Designing a minibinder against a Phycisphaerales phosphoglycerate mutase

An arginine stands out on a helix of this target, the phosphoglycerate mutase of Phycisphaerales, placing a long, positively charged side chain beside a pair of phenylalanines. The binder is a 63-residue miniprotein that lays two helices across this surface. All structures and outcomes here are computed rather than measured, with each swap judged by how a model rates the predicted interface.

Target sequence: MRPRCTYVRHAESSPDSNDHTRPLTPFGAKTARALGDRVRSTLGTPDLIFSSDAKRARSTADLLDLGRVLIRPELYLASADFLARFTQSLPQVEHVLVVAHNPGLAELLWRHDPKREHVPPASGFQLIWEVDDWLLTGVEPPSGWRQFSASGESDS

Starting binder: MAEPRILSPELREKVIEQFAEFYREARERSPEAARGARETIEQVLARLRGVTWEEIEETLRNA

Predicted complex (target, then binder):
């Protein structure tokens, strides 16, 4: 097994008086569907999908159309450190996808590639490790990463 | 199955500290997050030899 975690920032959302209930915009919904097609064709279908409980994240995860979505409220506005520990604790499957938020996602990416300061809505990155246990992702650096969006993929 | 993993002393200490911090952050958010984090940690501990929840809890008290 070689752990691969695909991190996705939720798609474009509109304002709301309650942050948890902010919905996707029509453009956000369109790009979320396109992002799902991109993930399926270039990264493969994940074995497990997690999402924060924010409406915009759950809606994004559903529109990806990549499988059943497991809701984890602790992913809401999770920091980069929390995301790293969540990743370290994942079940022993090969490919996990996580829908979450900035600035935690952007900071997590920046730690592995300081030239990458942005994670736009409906985009993400994948971290890959050369280890045999998700636990070890907390103590070994990724062996590779790539960034992608609904419109394309950017390797570095 | 997989046999329980044995961690080197250095890695064991680091993992205990990482999981203590993970749980502490979850606890600060809500009781629900704390329960989820503990359940997740305990599932990992079940795959390890010689690392216990009590050791993680002790690290929390000493921090």
């Amino acid at each position: 097994m070689r752990p691969r975690c695909t991190y996705v920032r939720h798609a474009e959302s509109s304002p709301d008086s309650n942050d948890h209930t902010r919905p996707l915009t029509p453009f956000g919904a369109k790009t979320a569907r396109a992002l799902g097609d991109r993930v399926r064709s270039t990264l493969g279908t994940p074995d497990l999908i997690f999402s924060s409980d924010a409406k915009r994240a759950r809606s994004t995860a559903d529109l990806l159309d990549l499988g059943r979505v497991l809701i984890r409220p602790e992913l809401y506005l999770a920091s980069a450190d929390f995301l790293a520990r969540f990743t370290q604790s994942l079940p022993q499957v090969e490919h996990v996808l996580v829908v979450a938020h900035n600035p935690g996602l952007a900071e997590l990416l920046w730690r592995h590639d300081p030239k990458r300061e942005h994670v736009p809505p409906a985009s993400g990155f994948q971290l890959i490790w050369e280890v045999d246990d998700w636990l070890l992702t907390g103590v070994e650096p990724p062996s590779g990463w790539r960034q992608f969006s609904a419109s394309g993929e950017s390797d570095s | 199955m997989a046999e329980p993993r044995i961690l080197s002393p250095e890695l064991r200490e680091k993992v205990i500290e990482q999981f203590a911090e993970f749980y502490r952050e979850a606890r600060e958010r809500s009781p629900e997050a704390a329960r989820g984090a503990r359940e997740t940690i305990e599932q990992v501990l079940a795959r390890l030899r010689g690392v216990t929840w009590e050791e993680i809890e002790e690290t929390l008290r000493n921090a």

The arginine is the target's Arg85, and its aromatic neighbours are Phe82 and Phe86. Glu74 lies toward one end of the site, and Asp132, Asp133, Leu135 and Val139 toward the other. In the starting design, the binder's first helix sets Gln18 against Arg85 and Phe22 against Arg85 and both rings, while its second helix runs past the target's Arg72, Ser89 and Gln92. Every swap below is in the binder, and each variant is made from, and compared with, the best design so far.

The first variant changes phenylalanine 19 to methionine, and it scores above the starting design. Phe19, in the first helix, rests against the target's Gln88 and Leu135, whereas Met19 only grazes Arg85, Gln88 and Ser89. Elsewhere, the binder's Arg29 gains a hydrogen bond to the backbone of the target's Tyr76. Since the new residue makes less contact itself, its slimmer, flexible side chain may help by letting the helix settle differently. Met19 is carried forward.

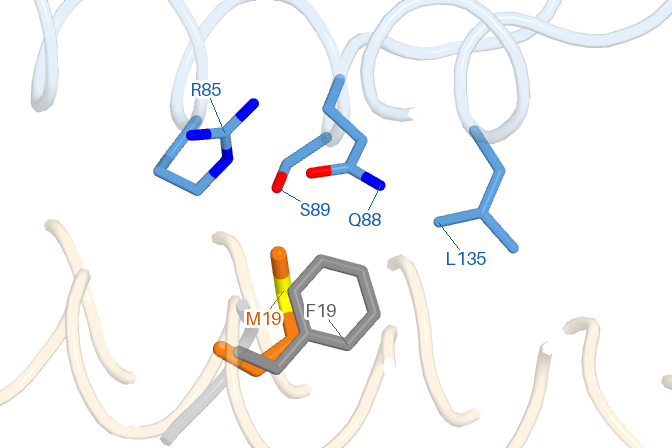
Phenylalanine 19 to methionine, with the old side chain in gray, the new one in orange and the target's Arg85, Gln88, Ser89 and Leu135 in blue. In every panel, a dashed line is a polar contact in that particular model; a bond that most other predictions lack is treated as absent in the text.

Swapping glutamate 21 to alanine gives a variant that scores below the best design so far. Neither side chain holds a lasting contact with the target from this spot in the first helix, so the contacts do not explain the drop. Glu21 stays.

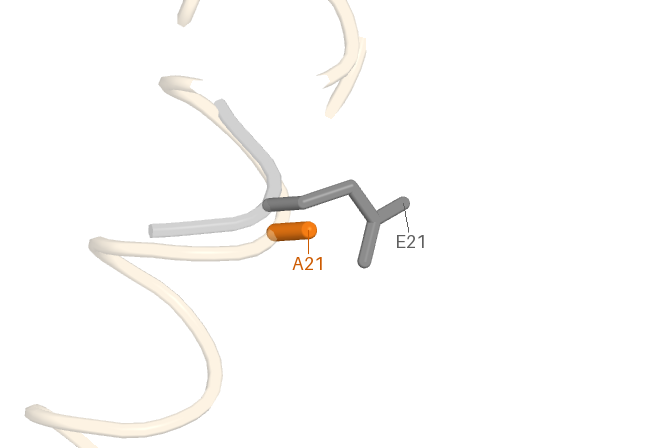
Glutamate 21 to alanine, with no target residue near enough to be drawn.

With glycine 36 to proline, in the second helix, the variant scores below the best design so far. The backbone of Gly36 hydrogen-bonds to the target's Arg72, which Pro36 merely brushes. The changes spread along the interface: the binder's Glu21 and Glu25 engage Arg85 and its Ala26 meets Glu74, but Gln18 lets go of Arg85 and Gln88, and Arg5 loses its salt bridge to Asp133. Proline has no amide hydrogen and restricts the backbone, so it plausibly distorts the helix and shifts the pose. The swap is dropped.

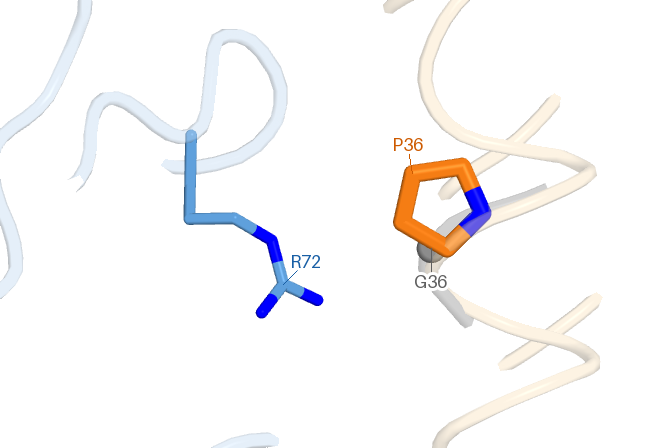
Glycine 36 to proline near the target's Arg72, with the old binder laid onto the new pose.

The next variant combines glutamine 18 to glutamate, alanine 33 to isoleucine and glycine 36 to alanine, and it scores far above the best design so far. Glu18 keeps the glutamine's contact with Arg85 and its hydrogen bond to Gln88. It gives up a hydrogen bond to the backbone of the target's Gly138 but adds a salt bridge to Arg85, as suits a negative charge beside an arginine. In the second helix, Ile33 lies against Glu74 as the alanine did, with a larger surface. Ala36 preserves the backbone bond to Arg72, and alanine generally steadies a helix better than glycine. The binder's Leu11 also reaches Leu136, and its Glu21 now leans on Arg85. This variant cannot divide the credit among the three swaps, and all are carried forward.

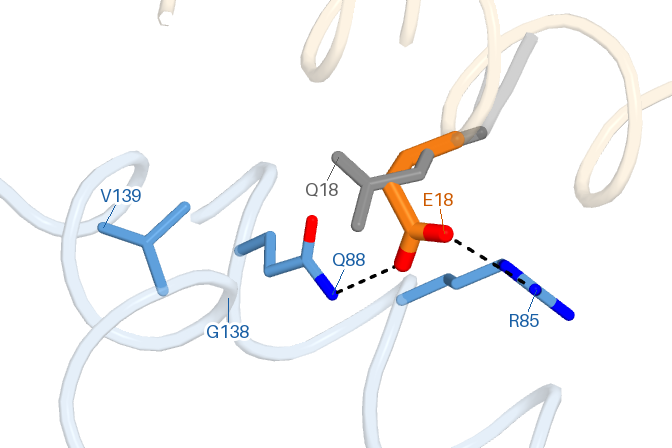
Glutamine 18 to glutamate, with the target's Arg85, Gln88, Gly138 and Val139.

Valine 15 to arginine, glutamate 18 to leucine and isoleucine 33 to serine together score far below the best design so far. The model cannot place this binder reliably, so only the old contacts can guide an explanation. Val15 sits against the target's Leu135, an awkward neighbour for a long, charged side chain. Leucine cannot form the salt bridge or hydrogen bond of Glu18, and serine offers Glu74 much less surface than Ile33. Any of these could be responsible, and none is kept.

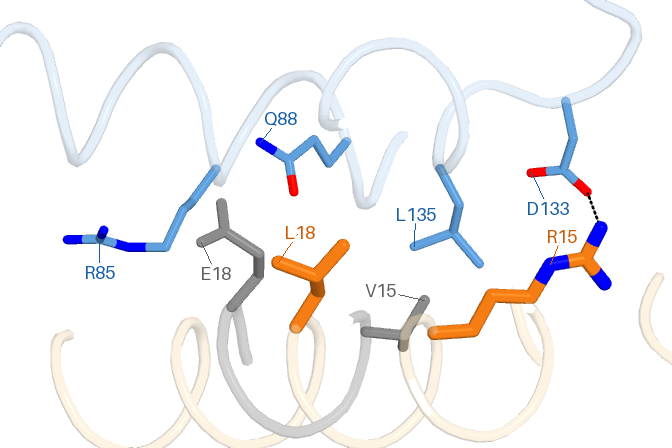
Glutamate 18 to leucine and valine 15 to arginine, with the target's Arg85, Gln88, Asp133 and Leu135.

A variant carrying glutamate 18 to asparagine, glutamate 21 to alanine and arginine 49 to lysine scores below the best design so far. Asn18 still hydrogen-bonds to Gln88 but, being shorter and neutral, loses both the packing and the salt bridge with Arg85. Ala21 touches Arg85 as Glu21 did, and loop position 49 has no stable target contact with either residue. Position 18 shows the clearest loss, though the alanine swap has already lowered the outcome on its own in an earlier design. All three are set aside.

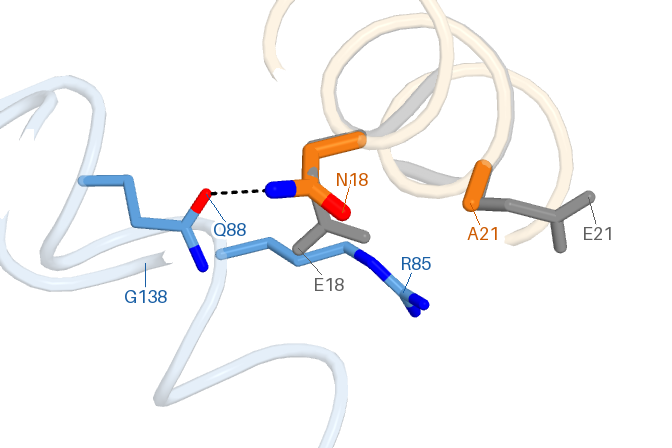
Glutamate 18 to asparagine and glutamate 21 to alanine, with the target's Arg85, Gln88 and Gly138.

Changing phenylalanine 22 to leucine leaves the variant scoring far below the best design so far. Phe22 nestles among the target's Phe82, Arg85 and Phe86, and with leucine there the model finds no dependable binding arrangement. Leucine is also hydrophobic, so greasiness alone seems insufficient. The likely need is for a broad, flat ring that can span both aromatic neighbours and the arginine. Phe22 remains.

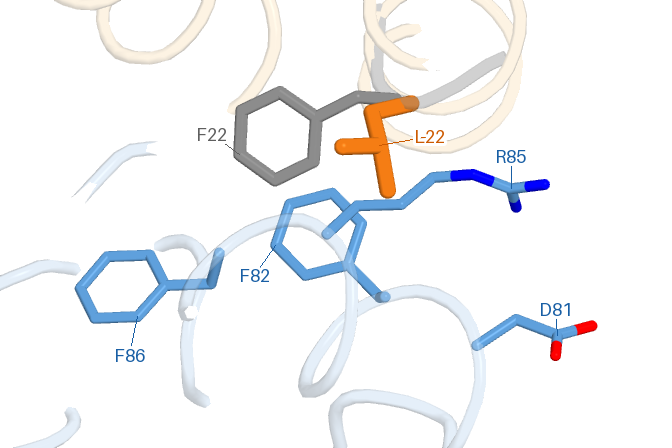
Phenylalanine 22 to leucine, laid onto the earlier design's pose, with the target's Asp81, Phe82, Arg85 and Phe86.

Next come arginine 5 to glutamine, alanine 37 to tyrosine and leucine 48 to methionine, which as a set score far below the best design so far. The binder's position becomes uncertain. Arg5, in the opening loop, forms salt bridges with the target's Asp132 and Asp133 that a neutral glutamine cannot replace. Ala37 only skims Glu74, and a tyrosine might crowd that spot, while methionine changes the shape that Leu48 presents to Leu135. The effects cannot be separated, and the set is discarded.

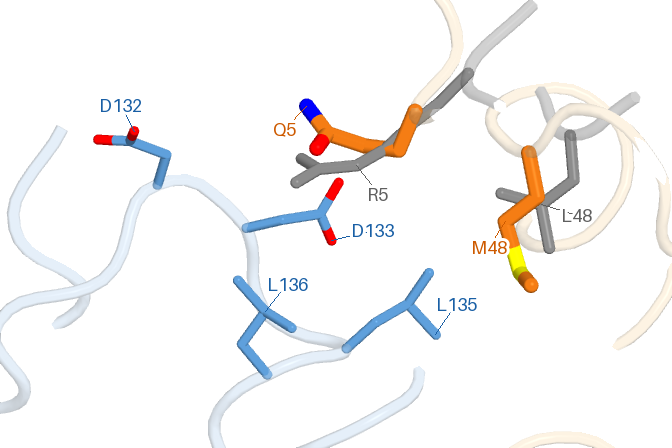
Arginine 5 to glutamine and leucine 48 to methionine, with the target's Asp132, Asp133, Leu135 and Leu136.

The variant with lysine 14 to glutamate, arginine 29 to tyrosine and glutamate 32 to lysine scores far below the best design so far, and yields no trustworthy complex. Lys14 lies along the target's Val139. Arg29 hydrogen-bonds to the backbone of Glu74 and Tyr76, a pattern that tyrosine's single hydroxyl would struggle to copy. Glu32 touches Pro73 and sits near the like-charged Asp53, so lysine looks sensible there, but any benefit is hidden in this combination. None of the swaps goes forward.

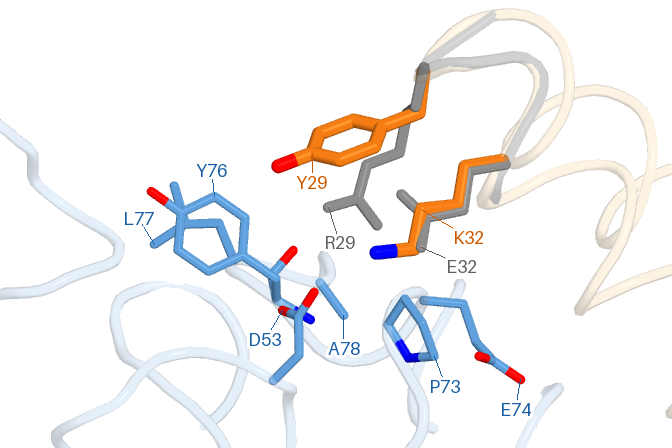
Arginine 29 to tyrosine and glutamate 32 to lysine, laid onto the earlier design's pose, with nearby target residues including Asp53, Pro73, Glu74 and Tyr76.

Leucine 11 to proline, by itself, scores far below the best design so far. Leu11 covers the target's Leu136 and Val139 from early in the first helix, and the proline variant has no well-defined placement. Proline probably both removes hydrophobic reach and disturbs the helix, so Leu11 is retained.

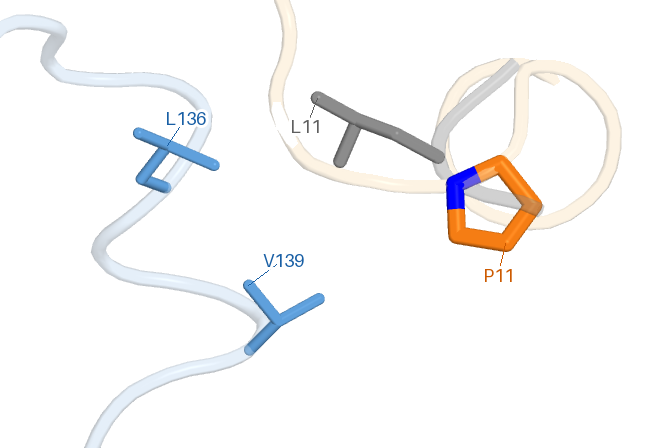
Leucine 11 to proline, laid onto the earlier design's pose, with the target's Leu136 and Val139.

Returning isoleucine 33 to alanine makes a variant that scores far below the best design so far. Ile33 presses against the target's Glu74, and without it the predicted docking is unreliable. This isolates one of the three swaps adopted together and suggests that its bulk matters, in keeping with the result for the serine-containing variant. Earlier designs did dock with Ala33, however, so the need may depend on the accompanying swaps. Ile33 stays.

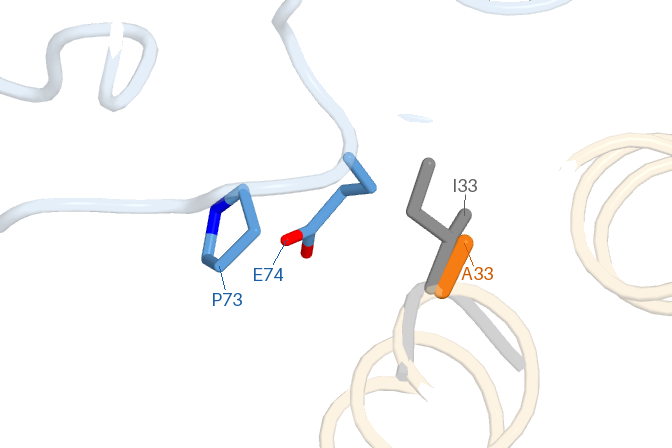
Isoleucine 33 to alanine, laid onto the earlier design's pose, with the target's Pro73 and Glu74.

When the only swap is glutamate 18 to serine, the variant scores below the best design so far. Like asparagine, serine keeps the hydrogen bond to Gln88 while losing the packing and salt bridge with Arg85. A polar group alone therefore seems not to be enough, and glutamate's length and charge are the likely advantage. Glu18 is kept.

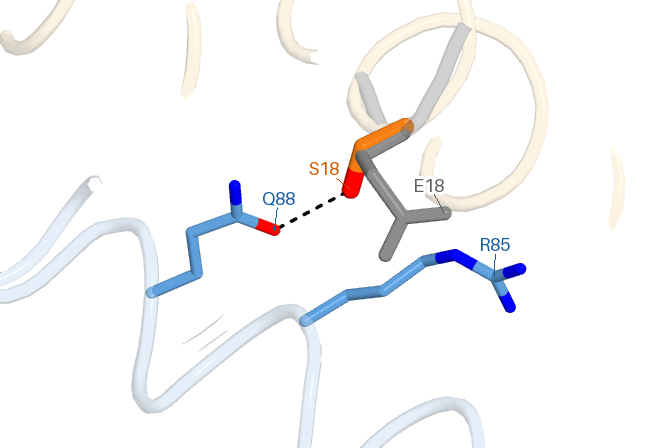
Glutamate 18 to serine, with the target's Arg85 and Gln88.

Valine 44 to leucine, in the second helix, scores above the best design so far. Both side chains meet the target's Ser89 and Leu135, but with leucine the same helix makes new contacts, Ala36 with Pro73 and Thr40 with Phe86. Leucine reaches farther and favors helices more than valine does, so it may fill the space better and help seat the helix. Leu44 is carried forward.

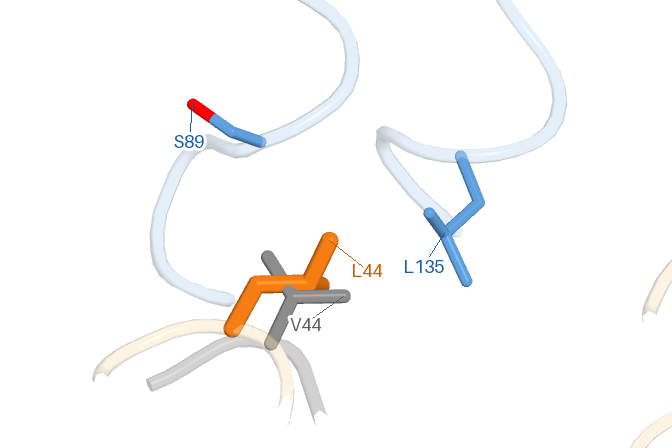
Valine 44 to leucine, with the target's Ser89 and Leu135.

On this new background, lysine 14 to histidine scores far below the best design so far. Lys14 rests on the target's Val139, and the histidine variant cannot be positioned with confidence. Histidine, like the glutamate tried earlier, lacks lysine's long carbon chain and dependable positive charge. Either could matter, though this modest contact hardly explains so large a fall. Lys14 remains.

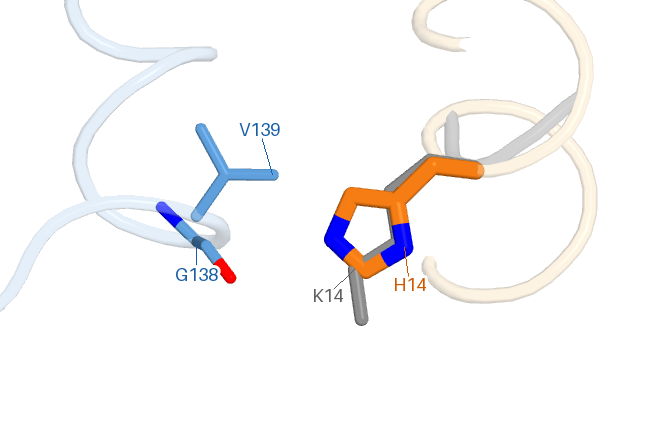
Lysine 14 to histidine, laid onto the earlier design's pose, with the target's Gly138 and Val139.

Combining phenylalanine 22 to leucine, arginine 27 to alanine and arginine 38 to lysine produces a variant that scores far below the best design so far, with no reliable placement. Neither arginine has a persistent target contact. Losing the ring against Phe82, Arg85 and Phe86 is the likeliest cause, since that swap alone had a similar effect. The variant is dropped.

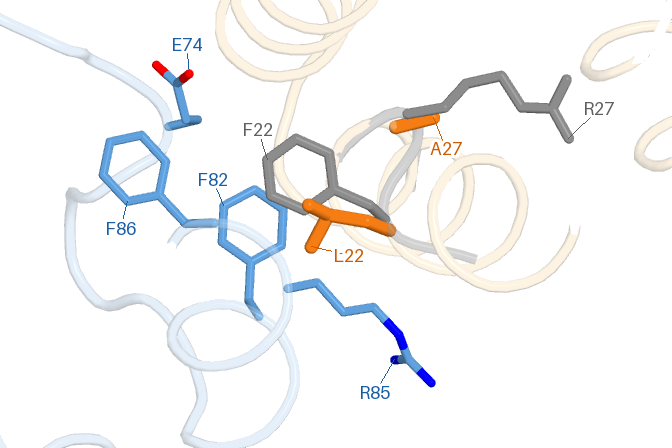
Phenylalanine 22 to leucine and arginine 27 to alanine, laid onto the earlier design's pose, with the target's Glu74, Phe82, Arg85 and Phe86.

Glutamate 21 to alanine, phenylalanine 22 to leucine and arginine 49 to lysine jointly score far below the best design so far. Again the model settles on no convincing complex. Glu21 and Phe22 both touch the target's Arg85, while Arg49 makes no regular contact. The missing ring is probably enough to account for the result, and these swaps are not kept.

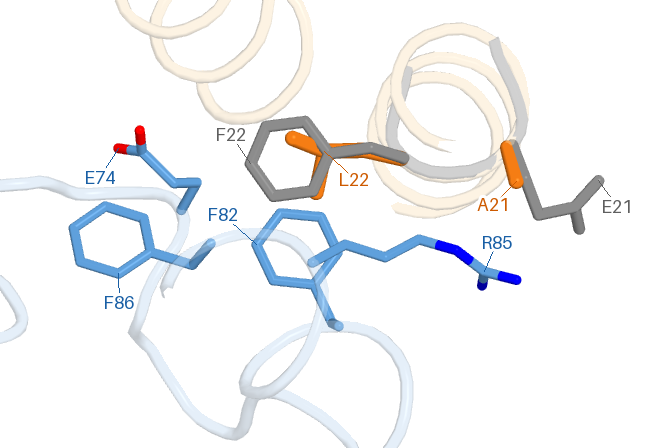
Phenylalanine 22 to leucine and glutamate 21 to alanine, laid onto the earlier design's pose, with the target's Glu74, Phe82, Arg85 and Phe86.

The best design overall carries glutamine 18 to glutamate, phenylalanine 19 to methionine, alanine 33 to isoleucine, glycine 36 to alanine and valine 44 to leucine. It scores far above the start, and its interface is predicted with confidence.

Final binder: MAEPRILSPELREKVIEEMAEFYREARERSPEIARAARETIEQLLARLRGVTWEEIEETLRNA

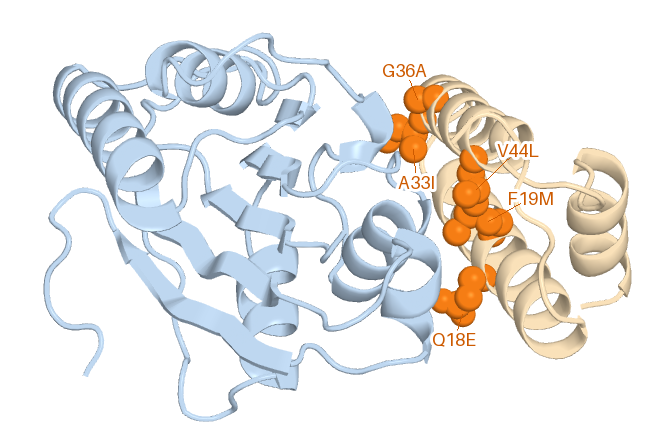
The whole final complex, with the target in pale blue, the binder in pale orange and the side chains that differ from the start as orange spheres.

The predictions favor a binder built around the target's Arg85, with an aromatic ring at binder position 22 that also covers Phe82 and Phe86, a glutamate at 18 that pairs with the arginine and bonds to Gln88, and Glu21 alongside. They prefer flexible methionine to phenylalanine at 19, a bulky isoleucine at 33 against Glu74, and leucine at 44 against Ser89 and Leu135. The binder's Leu11 and Lys14 are worth keeping against Leu136 and Val139. Its Arg5 by the aspartates, Arg29 by the backbone of Glu74 and Tyr76, and Val15 and Leu48 on Leu135 also look useful, though they were changed only in groups. The predictions argue against proline at helical positions 11 and 36, short neutral residues at 18, and smaller side chains at 22 or 33.